The target is a MarR family DNA-binding transcriptional regulator from Veillonellaceae.

Target sequence: MEKTPFLNPSDFLEDEAFLISFNIALICQRICDMQTKILKKYDLTPRQSLVLAYLRNHPEDKITQKILEDKMHLSNPTVTVIVRSMIGKGLIAKEKDTEDRRKYILHMTEKGKAAFNNGRGESRAADDLAYEGLSREDIDYLKSIMRRIMDNLIAEEKK

Starting binder: SKEERKKIVKIMSEVIDKKVKEALENPDLTDEEKKKVKKKAKKFEKAAKVGSKSKKAFYKVAGLFYDLLFFILSISGELHALAYFHL

The two are predicted to dock like this:
């Protein structure tokens, strides 16, 4: 077990709720790691993939750095760092707005489109790896337990 | 037990060491974000040294673990990116 950061809740009868919550956090962290590793194969960070996703989903909009700040809830310095890095990697480009030449519009390059599509495709294909070997019954039972826990938490919040 | 707390604190430390290293090497993070990671990491490491000695010390370490882990997952965009892989 020294190579596995997952704890079996039955090993700790005392404090079971904490151990369940801790293992949920570890699973979340492991899923994030798997997805980040996939993105890295295509020279993407998670933040860069989010910018590309936004641009992909708004192809008809004039997307400025300010719009990214507002829509992604990120500070100006943070977005400036991300945009500069992505331009340096050739994932996006800046072009002057034809209607307001003091504004710069961000666009995906062909390299950026390819990196996003390939990374997303591999990420989607990999999602099932975490559930490999689980039966339909196992998955349905897991869903029911998670729903019951969520319902308890929501009911407590409304008190 | 103390032995169980030591095992958990070790797992926490291994996760934190990996995530902190990745965050400090992340070119998308600002210097200010990296400074916050370093500050939180120092608090976690100090608490982890004694985190198995009592339940009180252990839950202090656990709180710092969650604070640092989810801070890193948030500022890296890792949590948000989970949703976009399905769009």
């Amino acid at each position: 077990m020294e190579k596995t950061p997952f704890l079996n809740p039955s090993d700790f009868l005392e404090d079971e709720a904490f151990l369940i919550s801790f293992n949920i956090a570890l699973i979340c962290q492991r899923i994030c790691d798997m997805q980040t590793k996939i993105l890295k194969k295509y020279d993407l960070t998670p933040r860069q993939s989010l910018v590309l996703a936004y641009l992909r989903n708004h192809p008809e909009d004039k997307i400025t750095q300010k719009i990214l700040e507002d829509k992604m809830h990120l500070s100006n310095p943070t977005v400036t760092v991300i945009v500069r890095s992505m331009i340096g990697k050739g994932l996006i480009a800046k072009e002057k707005d034809t209607e307001d030449r003091r504004k710069y519009i961000l666009h995906m390059t062909e390299k950026g489109k390819a990196a996003f599509n390939n990374g997303r495709g591999e990420s989607r294909a990999a999602d099932d790896l975490a559930y490999e070997g689980l039966s339909r019954e196992d998955i349905d039972y897991l869903k029911s337990i998670m729903r019951r826990i969520m319902d308890n938490l929501i009911a407590e919040e409304k008190k | 037990s103390k032995e169980e707390r030591k095992k958990i604190v070790k797992i926490m430390s291994e996760v934190i060491d990996k995530k902190v290293k990745e965050a400090l090497e992340n070119p998308d993070l600002t210097d200010e974000e990296k400074k916050k990671v370093k500050k939180k990491a120092k608090k976690f490491e100090k608490a982890a040294k004694v985190g198995s000695k009592s339940k009180k010390a252990f839950y202090k370490v656990a709180g710092l673990f969650y604070d640092l882990l989810f801070f890193i997952l948030s500022i890296s965009g890792e949590l948000h990116a989970l949703a976009y892989f399905h769009l």

All structures and outcomes here are computed predictions, and none is measured in an experiment.

In your opinion, do E33T and Y59F push the binder's affinity up or down?

Result: Neither, the prediction suggests, so the starting design remains the parent. In binder helix 2, Glu33 forms a salt bridge with target Arg47 and a hydrogen bond with target Thr78; short, uncharged threonine keeps neither. In helix 3, Phe59 loses tyrosine's hydrogen bond to target Asp15 but still rests against target Phe18. These polar links appear dispensable.

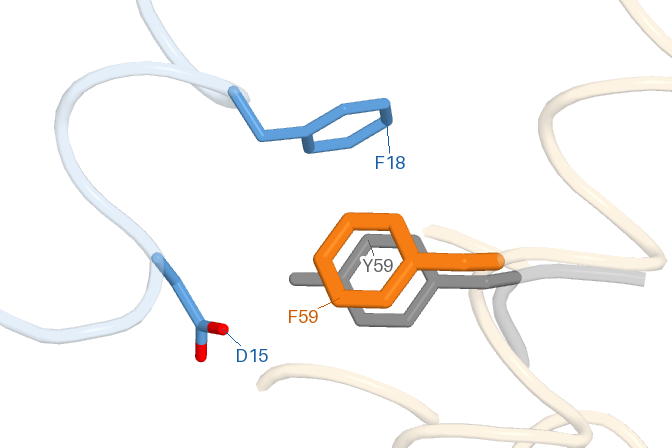
Y59F beside target Asp15 and Phe18, with the old side chain gray, the new one orange and target residues blue. In every panel, a dashed line is a polar contact in that particular model; the text counts only contacts that most of the models share.

Suppose the parent acquires K55E and L87Q: which way does binding move?

Result: Probably nowhere; predicted binding stays flat and the parent stands. Reversing the charge at position 55 in helix 3 removes a salt bridge to target Glu14. At the binder's tail, where leucine only grazes the target, Gln87 hydrogen-bonds to target Asn57 and, through backbone, to Arg120 and Arg124. Gain and loss may cancel, or both may be minor.

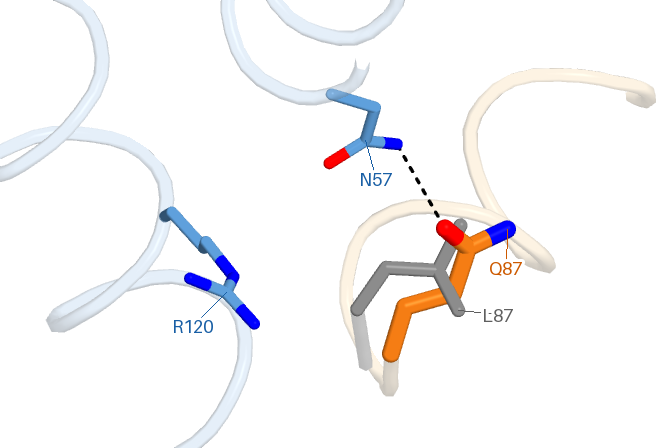
L87Q with target Asn57 and Arg120.

Is binding better after M12F and D28R, or not?

Result: Not. It is predicted to be far worse, and both changes are dropped. The parent's Met12, in helix 1, lies against target Phe22, while its loop residue Asp28 hydrogen-bonds to target Thr45 and Gln48 and, through backbone, to Arg47. The variant cannot be placed reliably, so its contacts are unknown. A rigid ring might crowd Phe22, or arginine might repel Arg47.

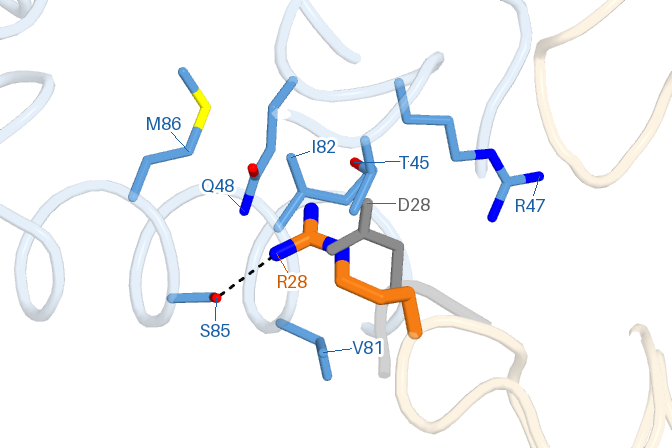
D28R with target residues including Thr45, Arg47 and Gln48.

Should K19I and E78L be avoided?

Result: Not necessarily; they are neutral in the prediction, and the parent is unchanged. Ile19 in helix 1 gives up lysine's salt bridge to target Asp33. Leu78 in helix 4 still meets target Cys32 and Pro46, shedding both a hydrogen bond to Thr36 and a like charge near Asp33. Relief of that repulsion may offset the losses.

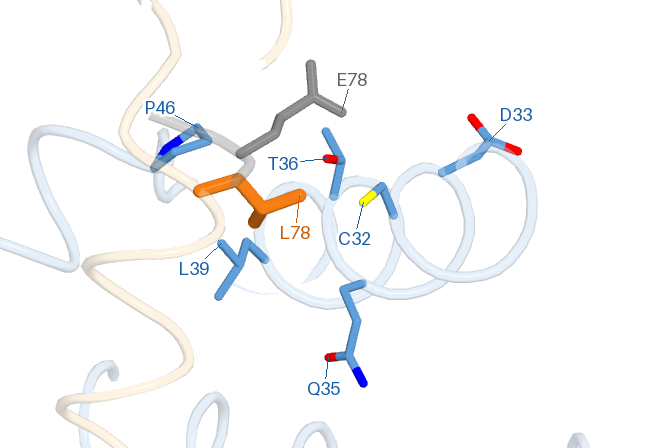
E78L with target residues including Cys32, Asp33, Thr36 and Pro46.

True or false: relative to the parent, E4L and T30I favor binding.

Result: True, as predicted, and this design becomes the parent. In helix 1, Glu4 leans on target Phe12, whereas Leu4 only brushes target Asp11 and Leu19. In the loop, Ile30 keeps threonine's contact with target Pro77. A more hydrophobic side chain plausibly suits proline's ring, but this step cannot separate the changes.

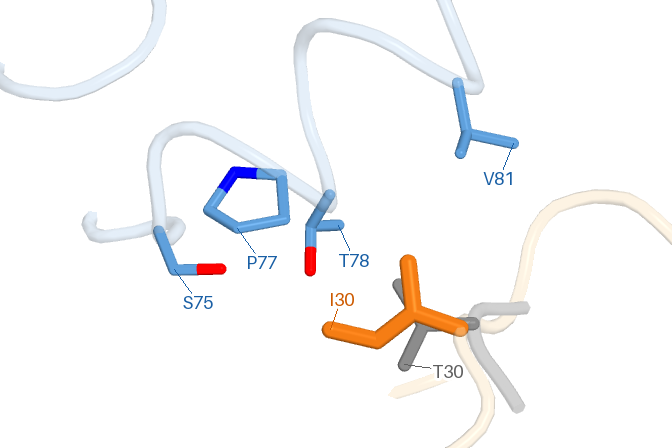
T30I with target Ser75, Pro77, Thr78 and Val81.

What is your view: do K19E and E78D raise or lower affinity?

Result: They lower predicted affinity and are discarded. Binder Glu19 trades the salt bridge with target Asp33 for a hydrogen bond to target Gln29. The shorter Asp78 hydrogen-bonds to target Thr36 but no longer reaches Pro46. Since the earlier hydrophobic pair is tolerated, extra negative charge near Asp33 or the lost proline contact may be responsible.

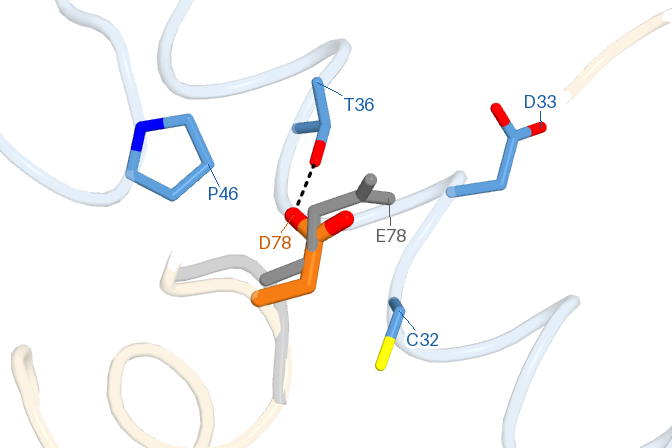
E78D with target Cys32, Asp33, Thr36 and Pro46.

If the parent gains E14R and L82F, where does binding go?

Result: Most likely it stays level in the model, so the parent stays too. In helix 1, Arg14 loosens glutamate's contact with target Pro5. In helix 4, Phe82 keeps leucine's contact with target Gln35 but exchanges Ile31 and Cys32 for Leu39, apparently swapping one nonpolar surface for a comparable one.

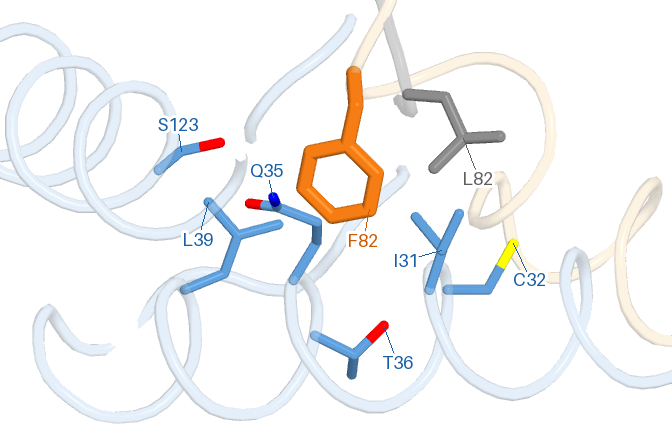
L82F with target residues including Ile31, Cys32, Gln35 and Leu39.

Do L79M and F85V make binding better, or not?

Result: Not better; predicted binding is about the same, and neither is kept. Both sit in binder helix 4. Flexible Met79 settles against target Cys28, which leucine scarcely reaches. Val85 retains phenylalanine's contact with target Ser123 and shifts its packing from Arg120 to Arg124, suggesting that a ring is optional here.

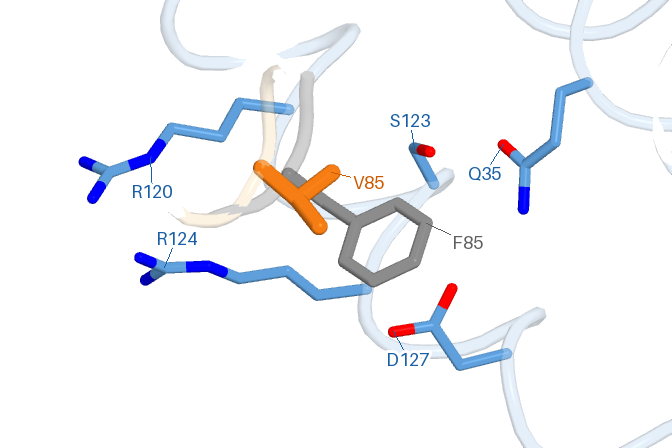
F85V with target residues including Arg120, Ser123 and Arg124.

Are L4E and E14D changes to avoid?

Result: Not necessarily; the computed effect is neutral and the parent holds. Neither helix 1 acid has a lasting target contact, so leucine's light touch on target Asp11 and Leu19 goes, as does glutamate's on Pro5. Restoring Glu4 without apparent cost hints that Ile30 drives the earlier gain, although E14D clouds the comparison.

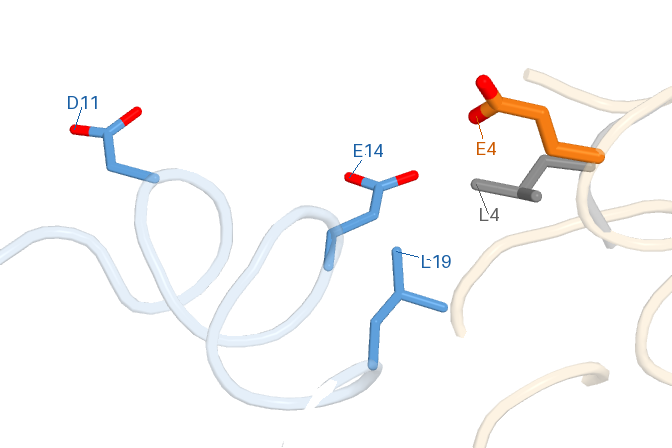
L4E with target Asp11, Glu14 and Leu19.

True or false: K18L and E33A favor binding over the parent.

Result: False; predicted binding is essentially unaffected, and neither carries forward. Leu18 in helix 1 loses lysine's salt bridge to target Asp33, and neighboring Lys19 loses its bridge too. Binder Ala33 cannot hold target Arg47 or Thr78. These charge pairs may contribute little because water competes for them.

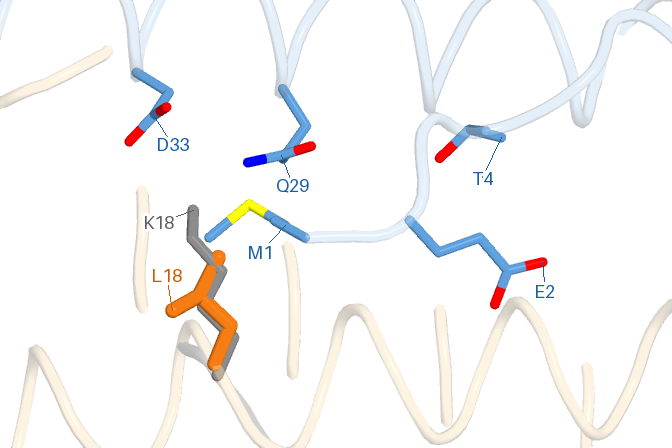
K18L with target residues including Gln29 and Asp33.

Would you say I11Y and E33A send affinity up or down?

Result: Down, by prediction, so the parent is retained. In helix 1, Ile11 nestles among target Pro5, Leu7, Phe22 and Leu26; tyrosine keeps only Pro5. Binder Ala33 again loses target Arg47 and Thr78. Because E33A is tolerated in the previous step, the likelier cause is a bulky, polar-tipped ring that fits this hydrophobic patch poorly.

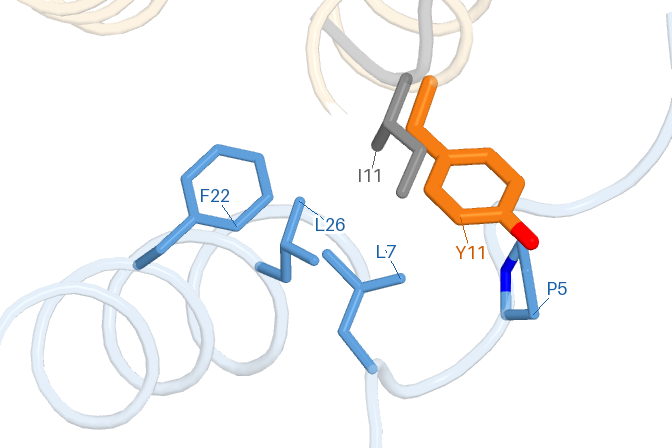
I11Y with target Pro5, Leu7, Phe22 and Leu26.

Imagine the parent with F58H and I75N: how does binding shift?

Result: Probably not at all in the model, leaving the parent in place. In helix 3, His58 lies against target Phe18 as phenylalanine does. Asn75, at that helix's end, preserves the backbone hydrogen bond to target Arg47 and adds side-chain bonding. Both positions seem to accept polar residues while keeping their partners.

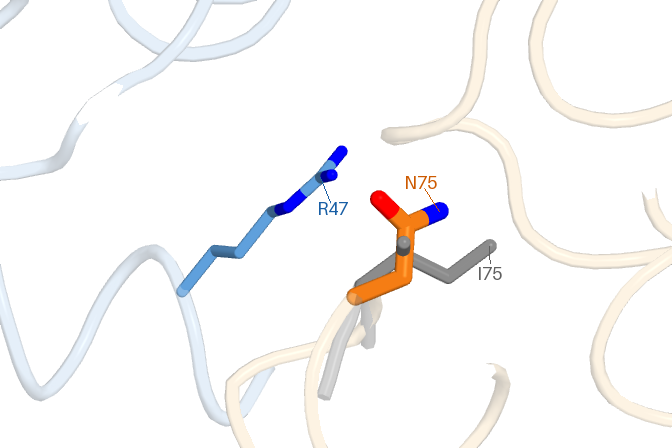
I75N with target Arg47.

After S1I and L29R, is binding better or not?

Result: Not. Predicted binding is far worse, and the pair is rejected. At the binder's N-terminus, Ile1 replaces serine's backbone hydrogen bond to target Glu14 with packing. In the loop, Arg29 puts positive charge near target Arg47, which leucine only skims. Binder Asp28 also loses its backbone bond to Arg47, and binder Glu33 its bond to target Thr78. Repulsion may unsettle the loop, though Ile1 could contribute.

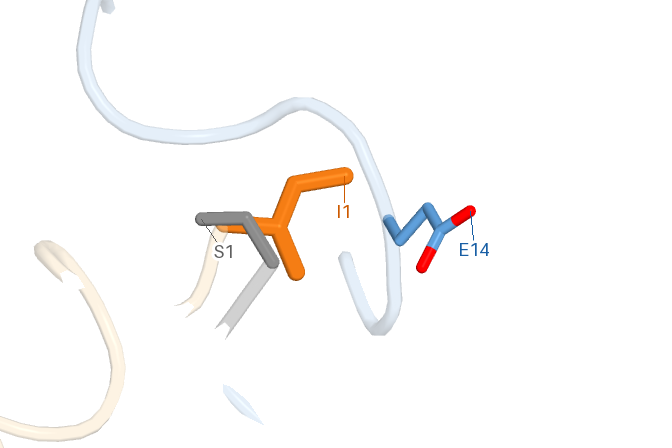
S1I with target Glu14.

Should a designer steer clear of S1G and F58L?

Result: No, they boost predicted binding, giving a new parent. Binder Gly1 releases target Glu14, Leu58 takes over phenylalanine's contact with target Phe18, and binder Tyr66 regains a hydrogen bond to the backbone of target Phe22. Leucine may let helix 3 seat better, but that bond also appears in the previous, much poorer variant, so the contacts leave the gain largely unexplained.

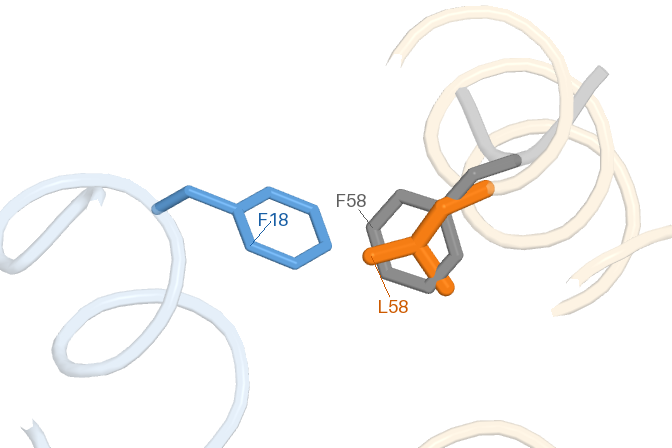
F58L with target Phe18.

True or false: compared with the parent, A81V and Y84E favor binding.

Result: False; the prediction hardly moves, and the parent stands. In helix 4, Val81 presses on target Leu39, Pro46 and Leu50, where alanine makes only glancing contact. Glu84 still meets target Leu50, as tyrosine does. Fuller packing may be offset by placing a charge beside leucine.

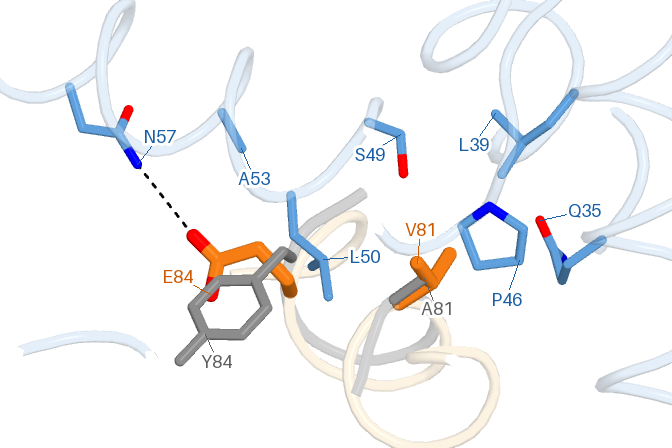
A81V and Y84E with target residues including Leu39, Pro46 and Leu50.

The best design overall carries S1G, E4L, T30I and F58L, and is predicted to bind better than the start.

Final binder: GKELRKKIVKIMSEVIDKKVKEALENPDLIDEEKKKVKKKAKKFEKAAKVGSKSKKALYKVAGLFYDLLFFILSISGELHALAYFHL

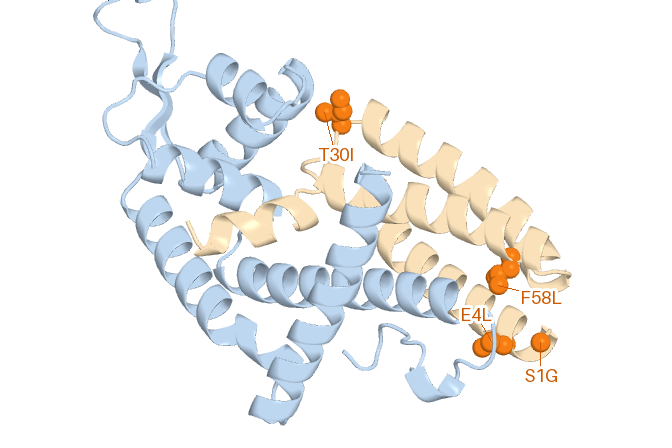
The final complex, with the target pale blue, the binder pale orange and side chains that differ from the start as orange spheres.

The predictions favor hydrophobic coverage of this target. Binder Ile8, Ile11, Met12, Phe65 and Tyr66 surround target Phe22, while Leu58, Tyr59 and Ala62 cover target Phe18. Binder Leu73, Glu78 and Leu82 meet target Cys32. Many of these positions are never varied, so their importance is inferred from the structure. Aliphatic side chains look preferable at binder positions 11, 30 and 58, while 82 and 85 accept either aliphatic or aromatic ones.

The models also favor keeping binder Asp28 beside target Thr45 and Arg47, whereas the salt bridges from binder positions 18, 19, 33 and 55 appear expendable. With the caution that every change is tested in a pair, they argue against arginine at binder positions 28 or 29, larger rings at 11 or 12, and combining Glu19 with Asp78 near the target's Asp33.